The target is the molybdenum cofactor carrier.

Target sequence: MAKASPLRLLLIVTGSTLRAEEMDRPLGYYLKQRIEGILSASADQAGSKLGHDLSDYQVRVIADFRWIHDEFLQSLPTISLGGPGVNALAHRWLEEVPISLAFNDRYFIQMDPDLNEPRVSIWGMDNPTTQIAVSIFLDRFLPPFLERCTLVPATSFDLDDEGEGEAETDPDEAEDD

Starting minibinder sequence: MLREFARRLRRRPPSAVVELERDAPDGRPRLVVAYRDEDGNDVTVRLRGSPDETLDEMLESLAKMLRQYFAARRR

Predicted starting complex, target first:
Amino acid sequence: MAKASPLRLLLIVTGSTLRAEEMDRPLGYYLKQRIEGILSASADQAGSKLGHDLSDYQVRVIADFRWIHDEFLQSLPTISLGGPGVNALAHRWLEEVPISLAFNDRYFIQMDPDLNEPRVSIWGMDNPTTQIAVSIFLDRFLPPFLERCTLVPATSFDLDDEGEGEAETDPDEAEDD
Amino acid sequence: MLREFARRLRRRPPSAVVELERDAPDGRPRLVVAYRDEDGNDVTVRLRGSPDETLDEMLESLAKMLRQYFAARRR
Repeated sequence: MAKASPLRLLLIVTGSTLRAEEMDRPLGYYLKQRIEGILSASADQAGSKLGHDLSDYQVRVIADFRWIHDEFLQSLPTISLGGPGVNALAHRWLEEVPISLAFNDRYFIQMDPDLNEPRVSIWGMDNPTTQIAVSIFLDRFLPPFLERCTLVPATSFDLDDEGEGEAETDPDEAEDD
Repeated sequence: MLREFARRLRRRPPSAVVELERDAPDGRPRLVVAYRDEDGNDVTVRLRGSPDETLDEMLESLAKMLRQYFAARRR
């Protein structure tokens, strides 16, 4: 019963094409590091309600095909990264996520303004514009997104990184602090 | 003269443009807001409502999105 503590997951989903593996997945790890840094900084502040309420969250980068085939993963807070041409989740969400922000018709952030299921899709026409969209998300939308994540109940996971274990996402990819 | 007047209007931040389409072919109401932010980006917000969503509900959703976007800039 007390063998494993419940924790919560925030998913970053990237495409599985060669281009997405080379361009979007590293940006996914960057986003993971930035979010984890914000959570850590908030936890260090005395009286920080957001940092305390999010202390059991971990961020995971996973492939789009894992998300698409797992209803449980589909119930978790999710950030999709990369355009619909390389990311099956982004393609699916073109019609399912009700609000889209387009910047100069070159990069996009889609999200549900009510955050009923905390879902965000972030992409641009190329890698540089996708990076700009990630920066805008971090600056403008991450705080309300994380606030919504405080309301998600903690669950026990028997899912390790089995589908992502070959990549060893944390040991080799998390070289910067 | 008219060109000089129009040039002065273009130097100011553009006004928001709001379009509402209630009778879209797919039966889903649509709301589009376009504006230029203070960094000079042309920002377009497109909302596609549920088939039974009222205008009030769509405007509430839009307001939540814009409050989130602009609240970060107030700091």

All structures and binding outcomes described here are computed predictions, not measurements.

## Candidate 1: Val45Ile

Val45, in the binder's third strand, rests against the target's Leu101. Mutation to isoleucine leaves predicted binding about the same, so the starting design remains the reference, the best design so far. Ile45 meets the same leucine, and its extra carbon apparently adds little.

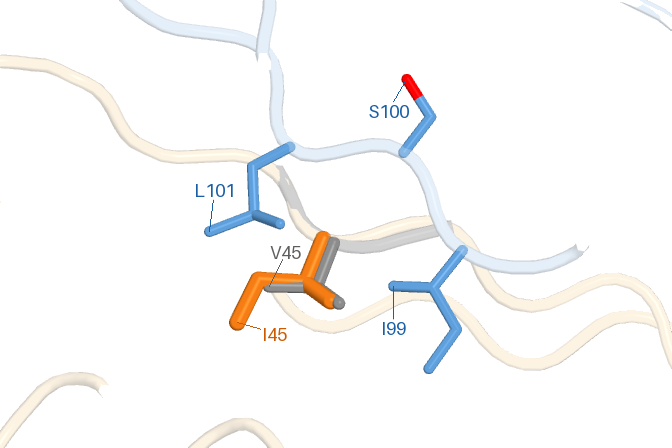
Val45Ile, with the old side chain in gray, the new one in orange and target residues Ile99, Ser100 and Leu101 in blue. Only one of the repeated predictions is pictured each time, with dashes for its possible hydrogen bonds; the text counts only contacts that most of the models share.

## Candidate 2: Arg46Tyr, Leu47Phe, Arg48Gln

Three consecutive strand residues change. Arg46 and Arg48 form backbone hydrogen bonds with target Ser100 and Pro98, Leu47 touches target Ile99, and Arg48 also makes a salt bridge to target Glu95. The calculation disfavors this candidate. It yields no reliable binding geometry, so no individual mutation can be blamed.

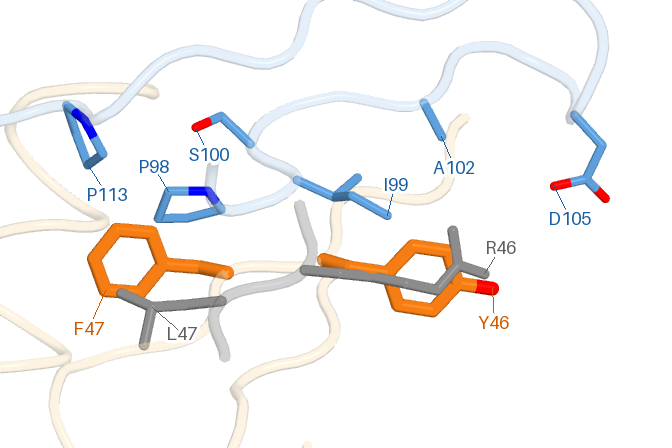
Arg46Tyr and Leu47Phe near target Pro98, Ile99 and Ser100.

## Candidate 3: Leu47Ala, Met65Trp

Leu47 touches target Ile99, while Met65, in the binder's second helix, lies among target Ile99, Leu101, Met111, Pro113 and Phe141. Together the mutations are expected to hurt. The binder cannot be placed with confidence; tryptophan may be too bulky, alanine too small, or both.

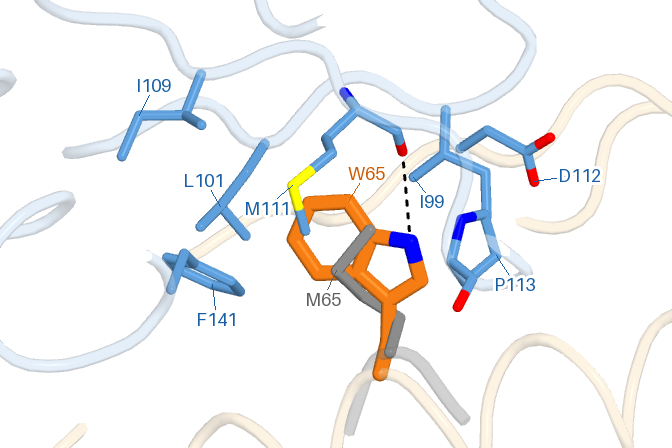
Met65Trp among target Ile99, Leu101, Met111, Pro113 and Phe141.

## Candidate 4: Arg28Ile, Leu47Gln

The binder's loop residue Arg28 only grazes target Glu95, and Leu47 lies against target Ile99. The calculation is indifferent to this pair, which is not kept. Ile28 has no lasting contact, Gln47 still meets Ile99, and binder Arg48 gains a hydrogen bond to the Glu95 backbone. Position 47 seems to tolerate a polar side chain.

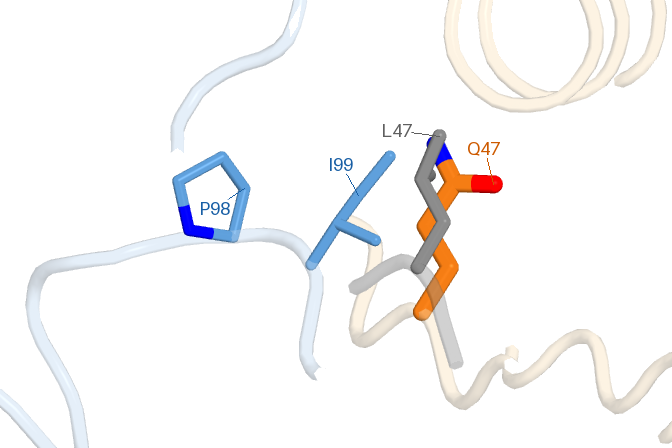
Leu47Gln beside target Pro98 and Ile99.

## Candidate 5: Ala72Gly

Ala72, in the loop after the binder's second helix, leans on target Arg140. Glycine is favored by the calculation, and this candidate becomes the reference. Gly72 only brushes target Asp139 and Arg140, so contacts do not explain the gain; extra backbone freedom might.

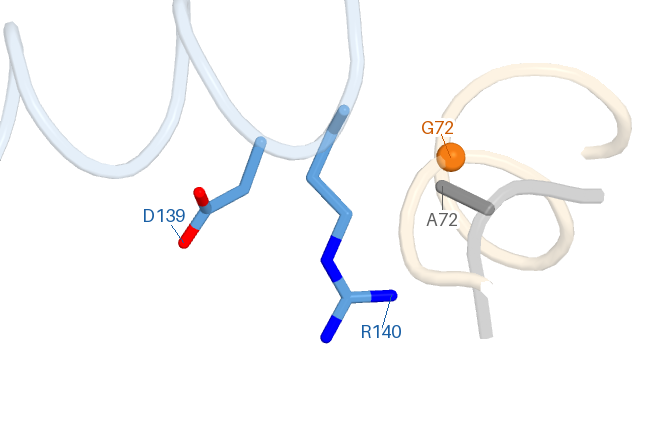
Ala72Gly near target Asp139 and Arg140.

## Candidate 6: Asp42Asn

Binder Asp42 joins the third strand to target Asn104 through backbone hydrogen bonds. Its neutral counterpart is predicted to destabilize the complex and is discarded. Asn42 keeps the same bonds, leaving the loss unexplained by contacts.

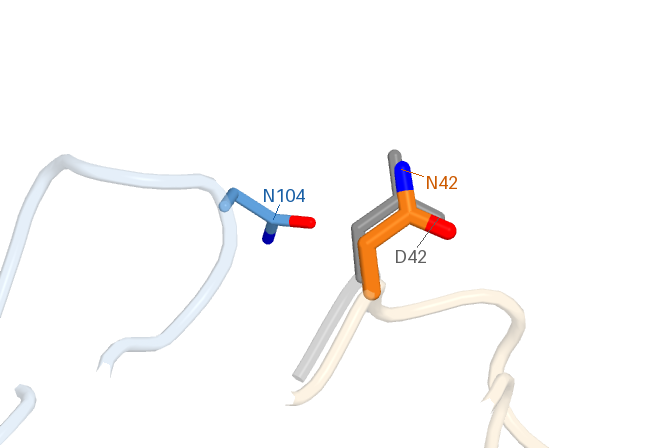
Asp42Asn opposite target Asn104.

## Candidate 7: Lys64Arg, Gln68Met

On the binder's second helix, Lys64 forms a salt bridge with target Asp114, and Gln68 touches target Phe141 and Pro144. By the model, the double mutant is more likely to bind, and both mutations are carried forward. Arg64 preserves the bridge, while Met68 additionally reaches target Leu115. A nonpolar side chain plausibly suits this hydrophobic patch, although neither mutation is tested alone.

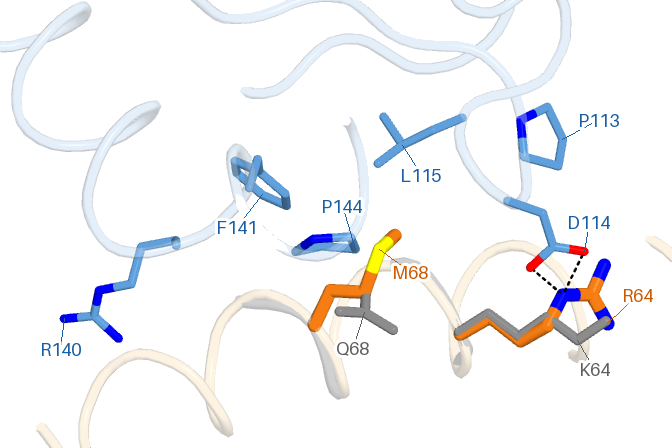
Lys64Arg and Gln68Met with target Asp114, Leu115, Phe141 and Pro144.

## Candidate 8: Arg46Asn, Arg64Lys

Arg46 pairs with the backbone of target Ser100, and Arg64, here returned to lysine, bridges to target Asp114. The combination is disfavored. Both interactions survive, but binder Arg48 loses its packing and backbone hydrogen bond with target Glu95, whose backbone now bonds to binder Arg28. Either mutation could be responsible.

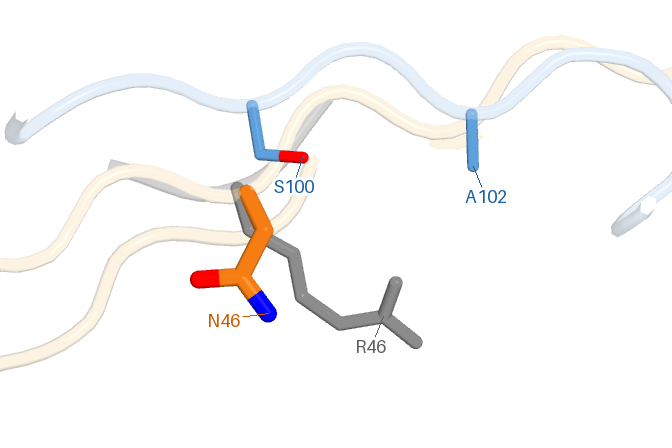
Arg46Asn beside target Ser100 and Ala102.

## Candidate 9: Arg46Met

Here Arg46, the backbone partner of target Ser100, changes alone. Methionine is expected neither to help nor to hurt, and the reference stands. The backbone bond persists, though binder Arg48 no longer rests on target Glu95. The charge at position 46 therefore appears dispensable.

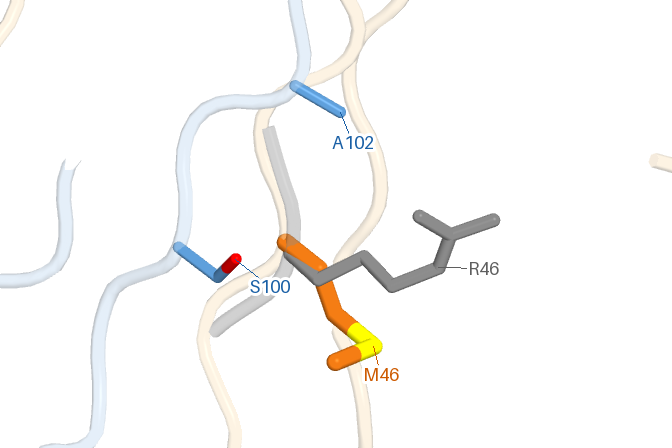
Arg46Met beside target Ser100 and Ala102.

## Candidate 10: Ser15Thr

Ser15 sits in a binder loop with no persistent target contact. Threonine is predicted to stabilize the complex and enters the reference. It too stays off the target, but binder Asn41 gains a hydrogen bond to target Tyr107, and binder Tyr69 now reaches target Leu101. Any effect is presumably indirect.

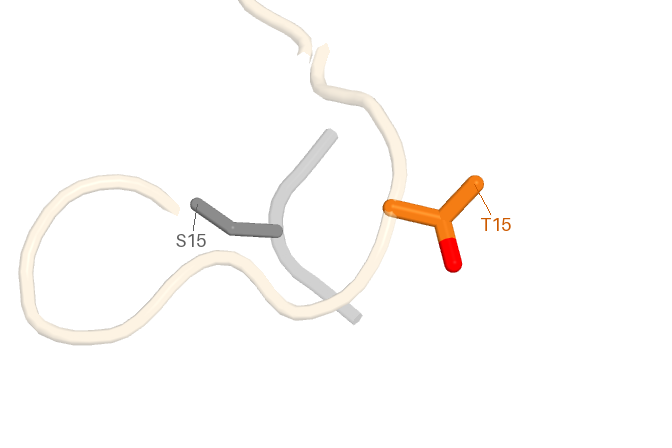
Ser15Thr, with the old binder superimposed on the new pose and no target residue near enough to draw.

## Candidate 11: Met68Leu

Binder Met68 now touches target Asp114, Leu115, Phe141 and Pro144. With leucine, the model finds binding less likely. Leu68 retains the hydrophobic partners but not Asp114; elsewhere, binder Asn41 releases target Tyr107 and binder Met65 meets target Ile99. The longer, unbranched methionine may follow this surface better.

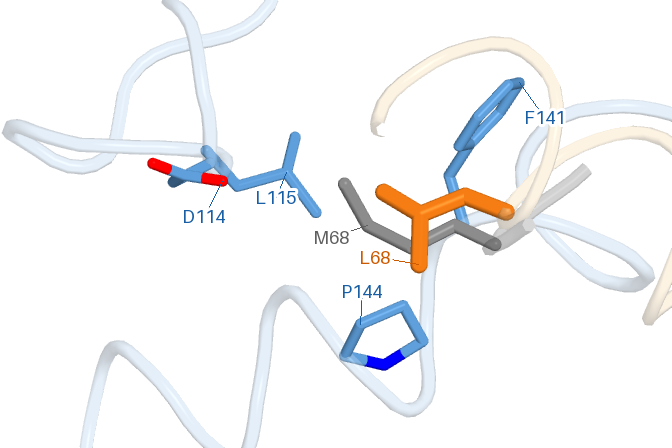
Met68Leu against target Asp114, Leu115, Phe141 and Pro144.

## Candidate 12: Glu38Ala

In the reference, the binder's loop residue Glu38 forms a salt bridge with target Arg140. Shortening it to alanine is expected to hurt. Ala38 makes no stable contact, and binder Tyr69 parts from target Leu101. Loss of the charge pair is the likely cause.

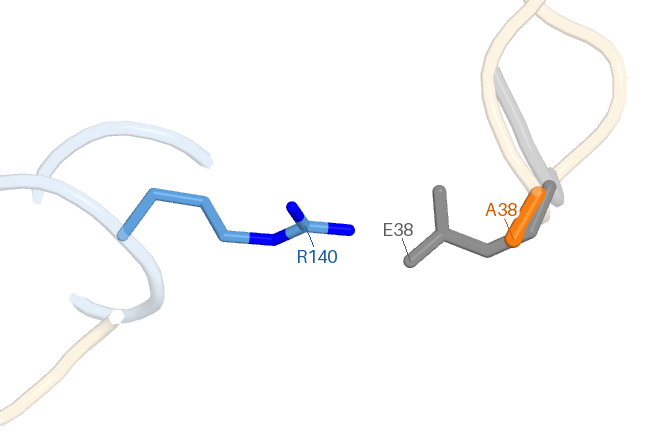
Glu38Ala near target Arg140.

## Candidate 13: Asp42Asn, Tyr69His, Arg73Glu

Asp42 bonds to target Asn104, and Arg73 lies against the like-charged target Arg140. Tyr69, on the second helix, contacts target Leu101, Phe103, Arg140 and Phe141. The calculation disfavors the triple mutant. Asn42 keeps its bonds, Glu73 has no lasting contact, and His69 retains only the phenylalanines. Binder Val45 and Met65 also lose Leu101 and Phe141, respectively. Reduced hydrophobic packing may explain the result, though Asp42Asn was already disfavored alone.

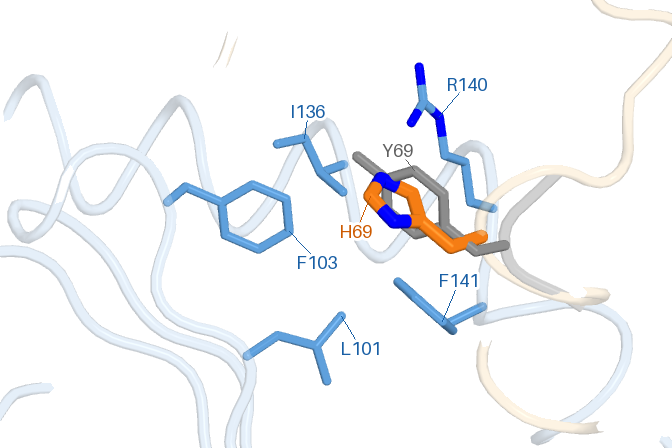
Tyr69His among target Leu101, Phe103, Arg140 and Phe141.

## Candidate 14: Tyr69Gln

Binder Tyr69, which supplements that packing with a backbone hydrogen bond to target Arg140, now changes alone. Glutamine is predicted to destabilize the complex greatly. Gln69 keeps target Leu101 and Phe141 but loses Phe103 and Arg140, while binder Met65 picks up target Ile99. A polar amide is probably a poor match for this largely hydrophobic site.

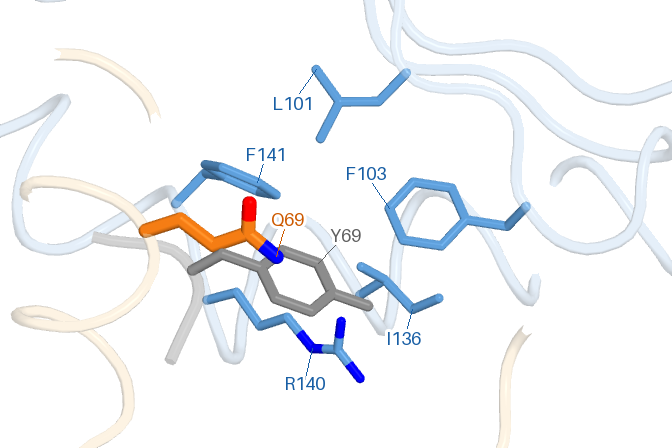
Tyr69Gln among target Leu101, Phe103, Arg140 and Phe141.

## Candidate 15: Glu38Met, Arg46Gln

Glu38 bridges to target Arg140, and Arg46 pairs with target Ser100. This candidate is less likely to bind, by the model. Gln46 holds the backbone bond, but Met38 finds no steady partner and, among other shifts, binder Asp39 loses its own bridge to Arg140. As with Glu38Ala, the missing negative charge is a plausible cause.

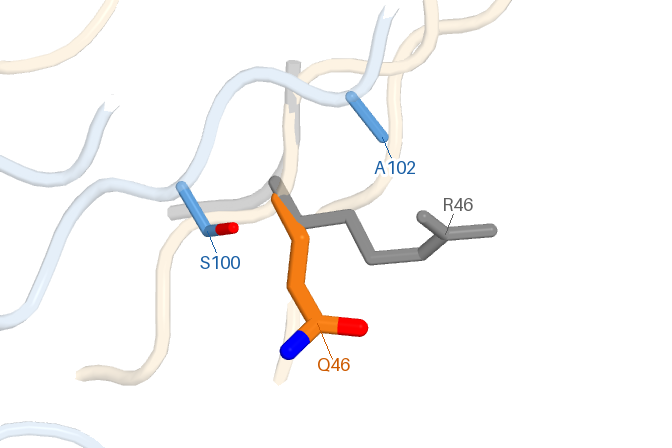
Arg46Gln beside target Ser100 and Ala102.

## Candidate 16: Leu47Tyr, Met65Val, Tyr69Leu

In the reference, Leu47 touches target Ile99, Met65 touches target Leu101 and Phe141, and Tyr69 spans target Leu101, Phe103, Arg140 and Phe141. The mutations are jointly expected to help, and all three are adopted.

Tyr47 extends across target Pro98, Ile99 and Pro113, while Val65 meets target Leu101 and Met111. Leu69 preserves tyrosine's hydrophobic partners and the backbone bond to Arg140, a combination that neither histidine nor glutamine maintains. Binder Ala71 gains a backbone bond to Arg140 as well, although binder Asp39 loses its salt bridge and binder Asn41 its bond to target Tyr107. The hydrophobic face may fit better as a whole, but no single mutation can be credited.

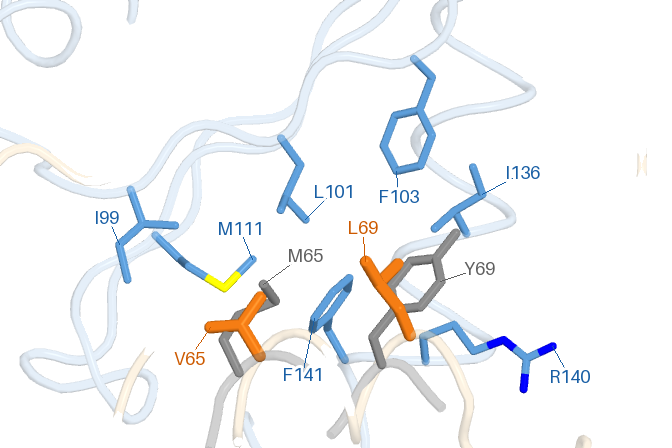
Tyr69Leu and Met65Val with target Leu101, Phe103, Met111 and Phe141.

## Candidate 17: Asp42Asn, Arg73Glu

Asp42 still bonds to target Asn104, whereas Arg73 now only skims target Arg140. Predicted binding is essentially unchanged, and the reference is retained. Both new residues keep these contacts; binder Arg48 settles against target Glu95, and binder Ala71 loses its bond to Arg140. The earlier cost of Asp42Asn may depend on context or be offset by Glu73.

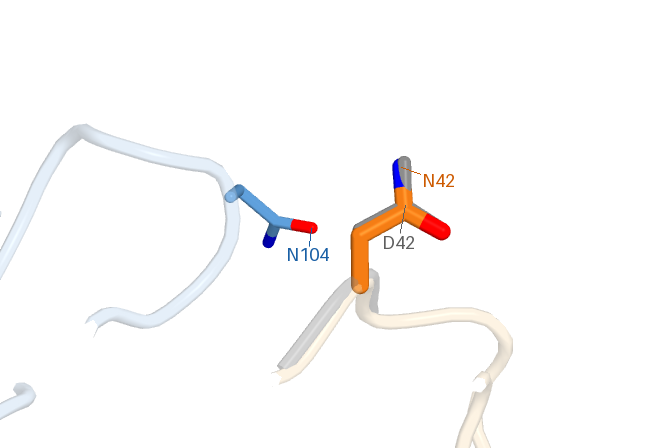
Asp42Asn next to target Asn104.

## The resulting design

Candidate 16 is the best design overall, and the calculation favors it strongly over the start. It carries Ser15Thr, Leu47Tyr, Lys64Arg, Met65Val, Gln68Met, Tyr69Leu and Ala72Gly, and its interface is predicted with confidence.

Final sequence: MLREFARRLRRRPPTAVVELERDAPDGRPRLVVAYRDEDGNDVTVRYRGSPDETLDEMLESLARVLRMLFAGRRR

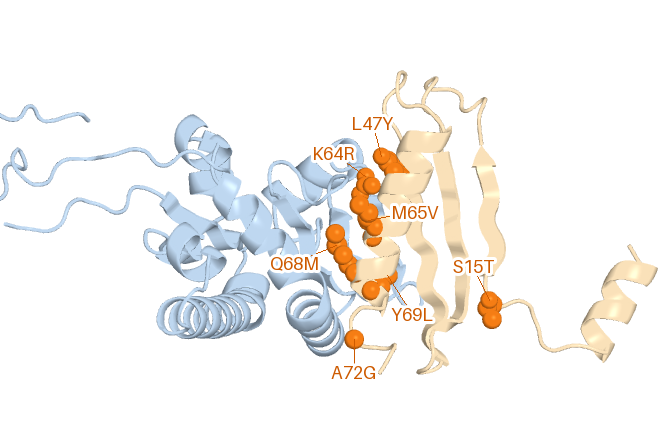
The final complex, with the target in pale blue, the binder in pale orange and side chains that differ from the start as orange spheres.

The predictions favor a binder strand whose positions 42, 44, 46 and 48 pair, backbone to backbone, with target Asn104, Ala102, Ser100 and Pro98. Beside it, they favor covering the target's hydrophobic surface: valines at 43 and 45 on Phe103 and Leu101, methionine at 68 on Leu115, Phe141 and Pro144, and Tyr47 combined with Val65 and Leu69. Position 69 appears to need a sizable hydrophobic side chain that reaches target Leu101, Phe103 and Phe141 together.

At the edges, the favored designs set Arg48 against target Glu95 and Arg64 against target Asp114. They also keep Glu38, although its bridge to target Arg140 is not among the final contacts, and they benefit from Thr15 and Gly72 for less evident reasons. The predictions argue against glutamine at 69 above all, and also against removing the acid at 38, placing leucine at 68, rewriting positions 46 to 48 as in candidate 2, or combining alanine at 47 with tryptophan at 65.